# Side-chain substitutions in a nanobody against an HNH endonuclease

The target is an HNH endonuclease from Desulfovibrio.

Target sequence: MTIDDLTIGMEINNDTLCEIFGCSSQGGMRRSKRTNTLVLVSNRVVSTYSDDWDGDTLLYTGMGQKGDQSLTFAQNKTLAESNSNGVTVHLFEVHQRKVYTYCGVVKLVKEPYPSVQEDATGEKRKVYIFPVRPIAS

Starting nanobody, numbered sequentially rather than by an antibody scheme: ELQLVESGGGLVQAGGSLTVSCAASGFSVRYGDMGWSRQAPGKERELVAYIIFAGVAYYEDTVKGRFTISRDNAKNTLYLQMNSLKPEDTAMYYCARISLRPGGKTYWGQGTQVTVSG

The two are predicted to dock like this:
């Protein structure tokens, strides 16, 4: 199974996702140089992040579970530069444990901006919000 | 301004069927999580079904196999088809644009009453 076999609404497990994209099995942002992609995982079951939809745009919280996040750290930088770095961004949502629902390709549509959110222990910290919009398919 | 208007509620005999509708304006029902909650007199409001951006539906256990949530993106309308209705399904049914995570904001309609007799 390849990326071209994915359709919006298709449910796959984590191992299949990692095989398709050639990415890590963990984390909310998963880079793959093999497929030149970034996978975003929005987990609605178990997550310290507060992603939400604002109209047609998903307000995606950057990576970093503790302390202030940085736009120059790891895949936060990849996503922040995704309109110019040639990386295709794919979205999955998790609404049931171990089930990854494909949501298609997304595009960053506004500059990332800082916000305050609590981590899993209730400590407030700076996060970055990445406004991403699904591309119609 | 976000607006959700429910319709189609009424009185139905136990074992019967009913479909309720929710017309949305100010946003598209395609994006985000759309759902139906219900509240019986003196009880807490409870989520019974929701549909996500990708079109996959989720149900509370007590309604699985009897209720079907769907949406019509062209009409910007959300539906709940309710079959094999029981007296315990009697409630005010609310359409919602929901958040499933802490601190998220949910937008509600005014509700439509479903009463199951017999």
């Amino acid at each position: 199974m390849t990326i071209d076999d994915l359709t919006i609404g298709m449910e796959i497990n984590n191992d299949t996702l990692c095989e398709i994209f050639g990415c890590s099995s963990q984390g909310g942002m998963r880079r793959s140089k093999r497929t030149n992609t970034l996978v975003l995982v929005s987990n609605r079951v178990v997550s310290t992040y507060s992603d939400d939809w604002d109209g047609d745009t998903l307000l995606y919280t950057g990576m970093g579970q503790k302390g202030d996040q940085s736009l120059t750290f790891a895949q936060n930088k990849t996503l922040a530069e995704s309109n110019s770095n040639g990386v295709t961004v794919h979205l999955f949502e998790v609404h049931q444990r171990k089930v990854y629902t494909y949501c298609g390709v997304v595009k960053l549509v506004k500059e990332p901006y800082p916000s305050v959110q609590e981590d899993a222990t209730g400590e407030k910290r700076k996060v970055y919000i990445f406004p991403v919009r699904p591309i119609a398919s | 301004e976000l607006q959700l208007v429910e319709s189609g509620g009424g009185l139905v005999q136990a074992g019967g069927s009913l479909t309720v509708s929710c017309a949305a304006s100010g946003f598209s029902v395609r994006y985000g999580d759309m759902g139906w909650s219900r509240q019986a007199p003196g009880k807490e409001r409870e989520l019974v079904a929701y549909i996500i951006f990708a079109g996959v539906a989720y149900y509370e256990d007590t309604v699985k196999g009897r209720f079907t949530i769907s949406r019509d993106n062209a009409k910007n309308t959300l539906y709940l088809q309710m079959n094999s209705l029981k007296p315990e399904d009697t409630a005010m049914y609310y359409c919602a644009r929901i958040s499933l995570r802490p601190g998220g904001k949910t937008y509600w309609g005014q509700g439509t009453q479903v009463t199951v007799s017999g």

All structures here are predicted, and all changes in binding are computed from them rather than measured.

## 1. Ile52Ser and Phe53Ser

The first candidate places two serines in the binder's CDR2 loop. In the starting design, Ile52 rests against target His95 and Thr101, and Phe53 against target Trp53, Cys103 and Pro134.

The candidate ranks far lower than the start, which remains the incumbent. No reliable bound arrangement is predicted. Loss of nonpolar surface is a plausible cause, although the two substitutions cannot be judged separately.

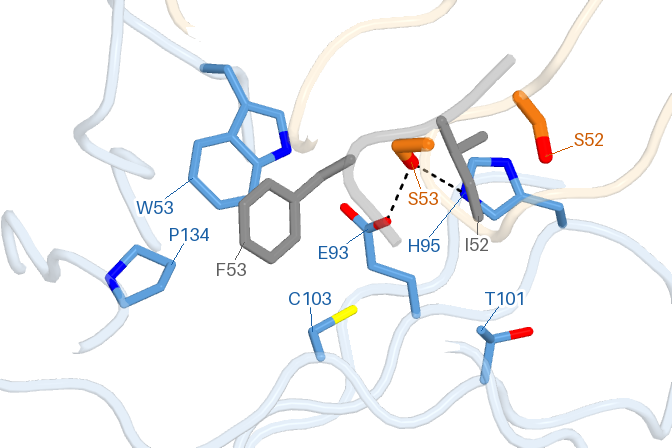
Ile52Ser and Phe53Ser, with old side chains in gray, new ones in orange, and target Trp53, His95, Thr101, Cys103 and Pro134 in blue. Dashes in these pictures mark polar contacts in a single prediction; a bond that most other predictions lack is treated as absent in the text.

## 2. Phe53Leu

Leucine replaces the binder's Phe53, the ring that lies against target Trp53, Cys103 and Pro134.

This candidate also ranks far below the incumbent, and its position on the target is uncertain. Leucine is hydrophobic but has no flat face, so the starting interface, at least, may depend on the ring's size or shape.

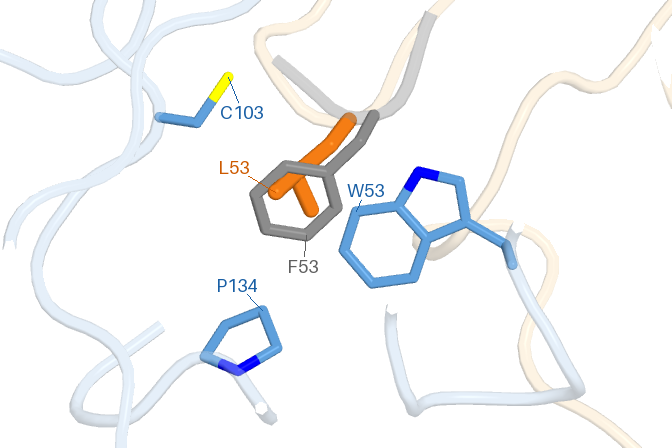
Phe53Leu beside target Trp53, Cys103 and Pro134.

## 3. Tyr31Asn

In CDR1, the binder's Tyr31 covers target Trp53, Gly55 and Asp56. Here it becomes asparagine.

The ranking falls steeply, and the complex cannot be modelled with confidence. A glycine in a strand leaves backbone exposed for a ring to lie on, and a short amide probably cannot cover that surface.

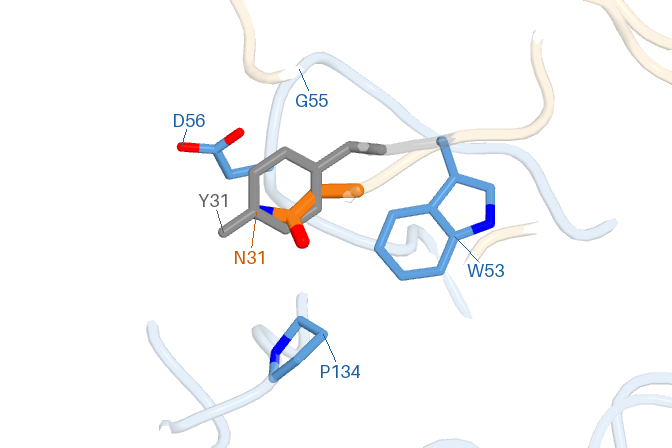
Tyr31Asn with target Trp53, Gly55, Asp56 and Pro134.

## 4. Tyr31His and Gly32Asn

The same tyrosine now becomes histidine, while binder Gly32, which only grazes target Trp53, becomes asparagine.

The pair ranks far lower, again without a dependable placement. Histidine may be too small or polar to stand in for tyrosine, or a side chain at position 32 may disturb the loop.

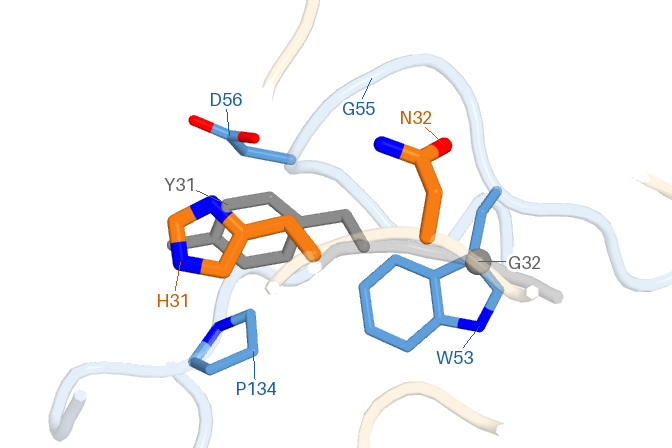
Tyr31His and Gly32Asn near target Trp53, Gly55 and Asp56.

## 5. Gly32Ser and Ala54Gly

Serine replaces binder Gly32, at the edge of target Trp53. Glycine replaces binder Ala54, which brushes target Ile8, Gly9, Thr101, Tyr102 and Cys103.

The result ranks far beneath the incumbent and yields no trustworthy complex. The faint original contacts do not explain so large a drop. Adding or removing glycine alters backbone freedom, so a change in loop shape is possible.

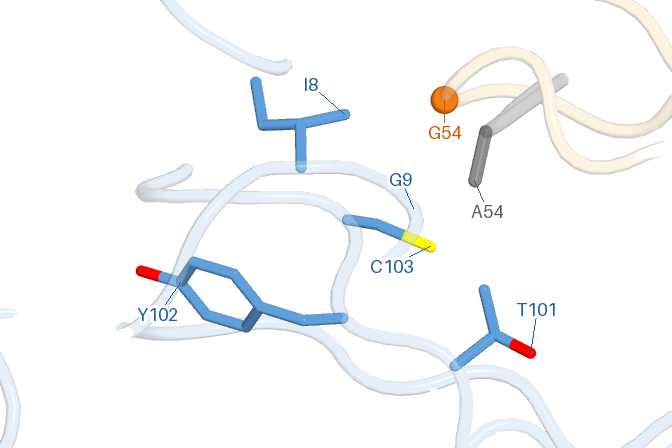
Ala54Gly among target Ile8, Gly9, Thr101, Tyr102 and Cys103.

## 6. Asp33Lys

This substitution reverses the charge of binder Asp33, which forms a salt bridge with target Arg44 and also lies near the negatively charged target Glu93.

The candidate ranks higher and becomes the incumbent. Lys33 has no persistent partner, but binder Leu100 gains backbone hydrogen bonds to target Arg44 and Asp52, along with packing against the latter. Binder Arg97 stops packing against target Trp53. Relief of the repulsion from Glu93, perhaps helped by resettling of CDR3, seems to outweigh the lost salt bridge.

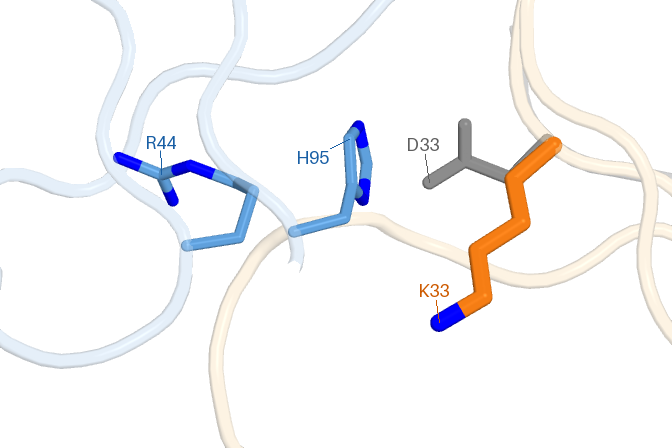
Asp33Lys with target Arg44 and His95.

## 7. Tyr58His and Leu100Tyr

Histidine replaces binder Tyr58, which contacts target His95 and Gln96. In CDR3, tyrosine replaces Leu100, which sits against target Arg44, Asp52 and Trp53.

The ranking is essentially unchanged, and neither substitution is kept. Tyr100 extends to target Glu93 and His95 and hydrogen-bonds to Trp53 and Glu93, while binder Arg101 gains a bond to the backbone of target Ser50. His58, however, scarcely reaches His95. Gains at one position may cancel losses at the other.

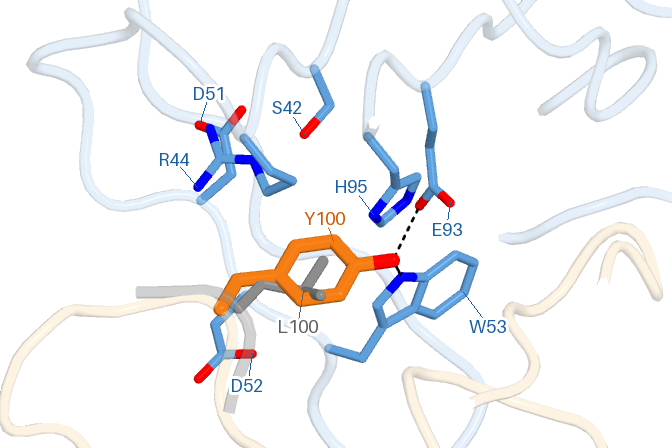
Leu100Tyr amid target Arg44, Asp52, Trp53, Glu93 and His95.

## 8. Arg101Asn

The incumbent's Arg101 lies along target Ser50 and Asp52, without the salt bridge to Asp52 that it has in the starting design. It is changed to asparagine.

A higher ranking makes this the new incumbent, carrying Lys33 and Asn101. The asparagine still touches Ser50 and hydrogen-bonds to target Arg44 and the backbone of target Asp51, although binder Leu100 loses its backbone bond to Arg44. A compact neutral amide probably suits the neighbourhood of Arg44 better than a second positive charge does.

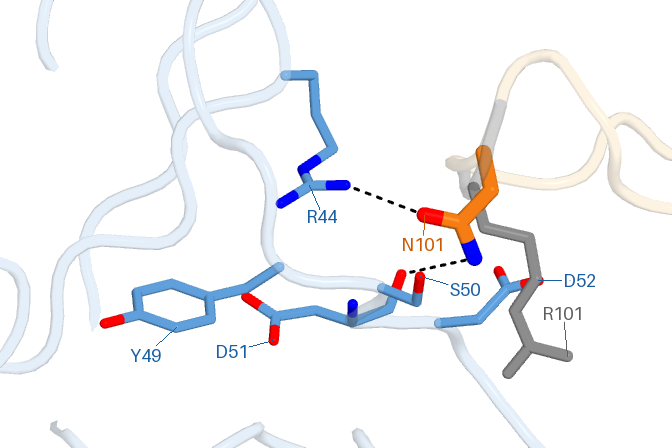
Arg101Asn beside target Arg44, Ser50, Asp51 and Asp52.

## 9. Ile52Thr and Leu100Ile

Binder Ile52, against target His95 and Thr101, becomes threonine. Binder Leu100, against target Arg44, Asp52 and Trp53, becomes isoleucine.

Together they rank far lower than the incumbent. Thr52 retains only His95, whereas Ile100 keeps leucine's partners and adds target Asp51. These modest shifts hardly account for the size of the fall. Less hydrophobic bulk at 52 or branching next to the backbone at 100 could contribute.

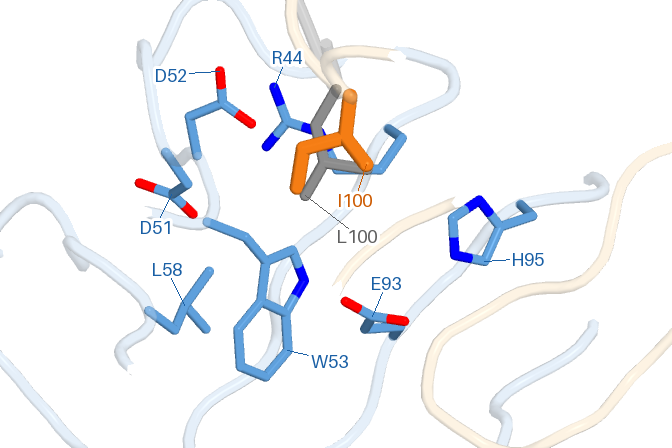
Leu100Ile with target Arg44, Asp51, Asp52 and Trp53.

## 10. Lys33Tyr

Tyrosine takes the place of binder Lys33, which makes no lasting contact with the target.

The candidate ranks about level with the incumbent and is set aside. Tyr33 lies against target Trp53, Glu93 and His95 and hydrogen-bonds to Glu93. Binder Tyr50, Ala54 and Val56 gain contacts with target His95, Cys103 and Thr101, respectively. Yet binder Leu100 loses its hold on target Asp52 and Trp53, which may offset those gains.

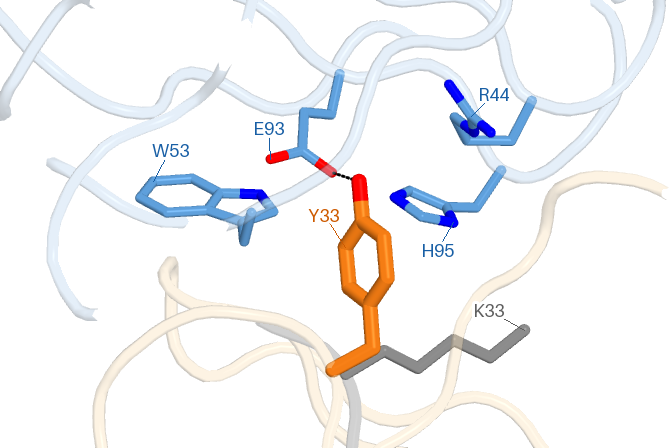
Lys33Tyr near target Arg44, Trp53, Glu93 and His95.

## 11. Lys33Tyr and Leu100Phe

The unpartnered binder Lys33 again becomes tyrosine. Phenylalanine also replaces binder Leu100, which touches target Arg44, Asp52 and Trp53 and makes a backbone hydrogen bond to Asp52.

This combination ranks higher, and both substitutions pass into the incumbent. Tyr33 packs as before but now hydrogen-bonds to target Tyr49, Trp53 and Glu93, while Phe100 settles against target Arg44 and Tyr49. Binder Tyr50 and Ala54 engage target His95 and Cys103, respectively. In exchange, binder Tyr31 loses a contact with target Pro134, and binder Asn101 its bond to Arg44.

Since Lys33Tyr alone is neutral, phenylalanine makes the difference in this setting, though it is untested without Tyr33. The two rings may occupy complementary patches.

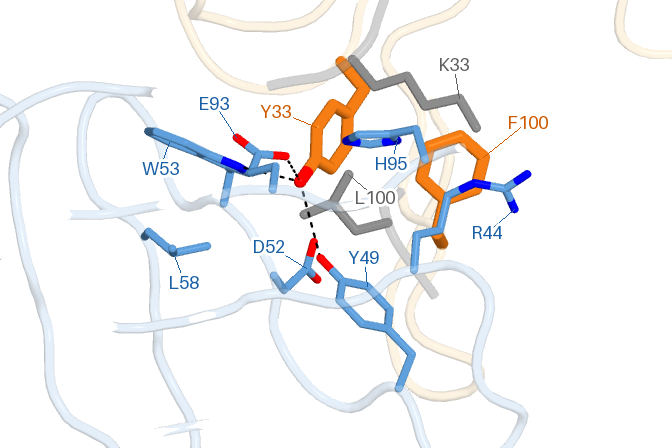
Lys33Tyr and Leu100Phe with target Arg44, Tyr49, Trp53, Glu93 and His95.

## 12. Ile52Leu

Binder Ile52, now resting on target Glu93 and His95, is exchanged for its isomer leucine.

Leucine ranks lower, so isoleucine stays. Leu52 meets target His95 and Thr101, while binder Tyr58 loses its contact with target Gln96 and its hydrogen bond to Thr101. With size and hydrophobicity conserved, the likely issue is shape: the different branching may dislodge the nearby tyrosine.

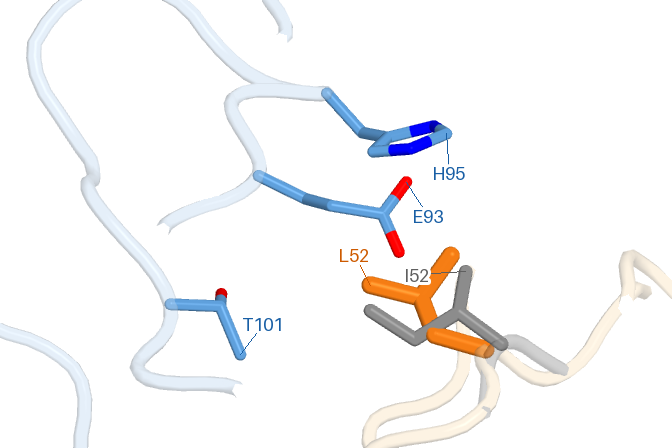
Ile52Leu beside target Glu93, His95 and Thr101.

## 13. Gly32Ile and Arg97Leu

Isoleucine replaces binder Gly32, which skims target Trp53 and Gly55. Leucine replaces binder Arg97, a hydrogen-bond donor to the backbone of Trp53.

The incumbent ranks far above this candidate. Leu97 finds no stable partner, and Ile32 only brushes Gly55. Binder Tyr31 leaves Trp53 and binder Ser99 loses its bond to target Asp52, although binder Tyr33 gains contacts with target Arg44. The missing backbone bond, crowding in CDR1, or both may be responsible.

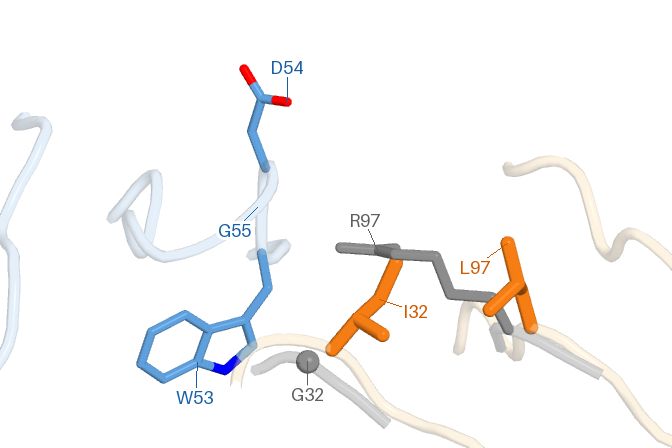
Gly32Ile and Arg97Leu along target Trp53, Asp54 and Gly55.

## 14. Phe53Ser

Binder Phe53, still against target Trp53, Cys103 and Pro134, becomes serine, this time with no accompanying substitution.

There is no appreciable change in rank, and the incumbent keeps phenylalanine. Ser53 touches only Trp53, so its contacts do not explain the tolerance. Given the heavy cost of Phe53Leu in the starting design, the interactions since added around binder Tyr33 and Phe100 may make this ring less necessary.

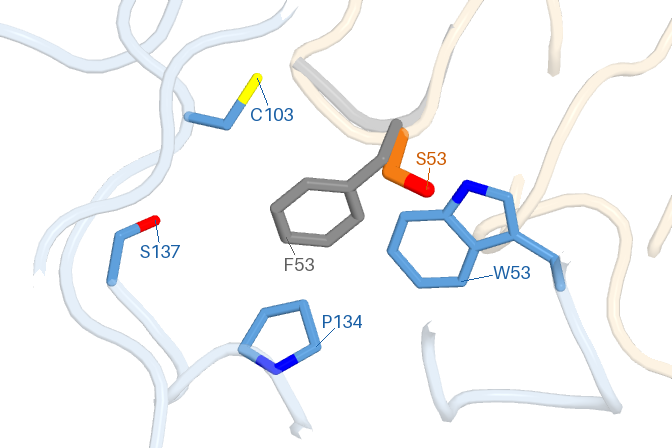
Phe53Ser with target Trp53, Cys103, Pro134 and Ser137.

## 15. Tyr58Ser and Ser99His

Serine replaces binder Tyr58, which lies against target His95 and Gln96 and hydrogen-bonds to target Thr101. Histidine replaces binder Ser99, a hydrogen-bond partner of target Asp52.

The pair ranks lower and is not retained. His99 preserves the bond to Asp52 and adds packing, whereas Ser58 has no consistent contact. Loss of the tyrosine is the more visible explanation, but a cost from histidine cannot be excluded.

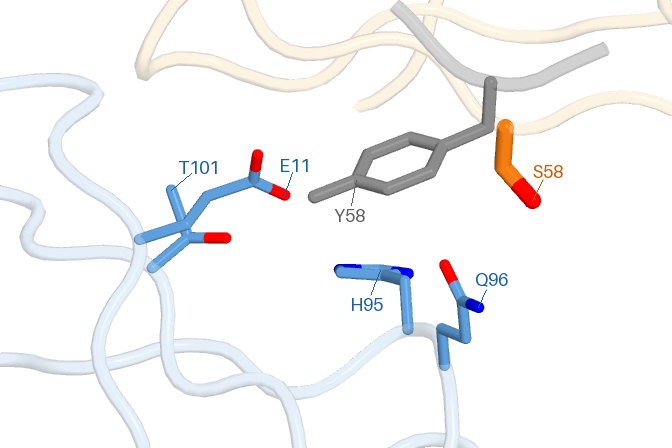
Tyr58Ser near target Glu11, His95, Gln96 and Thr101.

## The resulting design and what the target favors

Candidate 11 is the best overall. It carries Asp33Tyr, Leu100Phe and Arg101Asn, ranks far higher than the start, and has a confidently predicted interface.

Final sequence: ELQLVESGGGLVQAGGSLTVSCAASGFSVRYGYMGWSRQAPGKERELVAYIIFAGVAYYEDTVKGRFTISRDNAKNTLYLQMNSLKPEDTAMYYCARISFNPGGKTYWGQGTQVTVSG

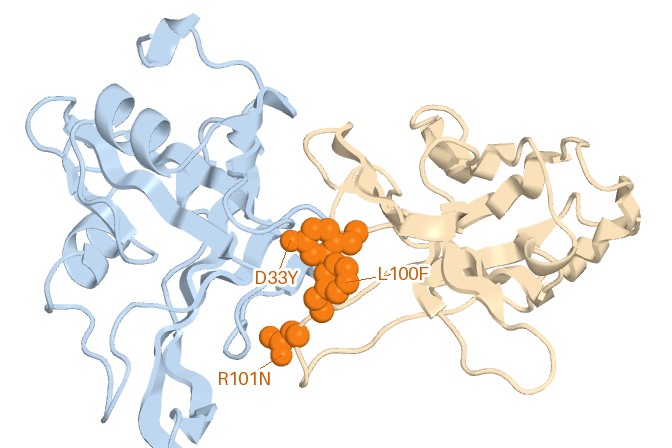
The whole final complex, with the target in pale blue, the binder in pale orange, and side chains that differ from the start as orange spheres.

The predictions favor aromatic side chains spread over the target's strands and adjoining loops, especially around Trp53 and His95. Binder Tyr31 covers target Trp53, Gly55 and Asp56. Tyrosine at binder position 33 combines packing with hydrogen bonds, and is favored when paired with Phe100 against target Arg44 and Tyr49. Binder Tyr50, Ile52 and Tyr58 surround target His95, with isoleucine preferred to leucine at 52. Binder Phe53 appears important in the starting interface but replaceable by serine in the final one.

Along target residues 50 to 53, the favored design supplies hydrogen bonds from Arg97, Ser99 and Asn101, with a neutral amide ranking above arginine at binder position 101.

The predictions argue against an acidic residue near target Glu93 and against shrinking binder Tyr31. They also suggest caution in replacing binder Gly32 or Arg97, or in placing small polar residues at binder positions 52 and 58, although that evidence comes only from paired substitutions.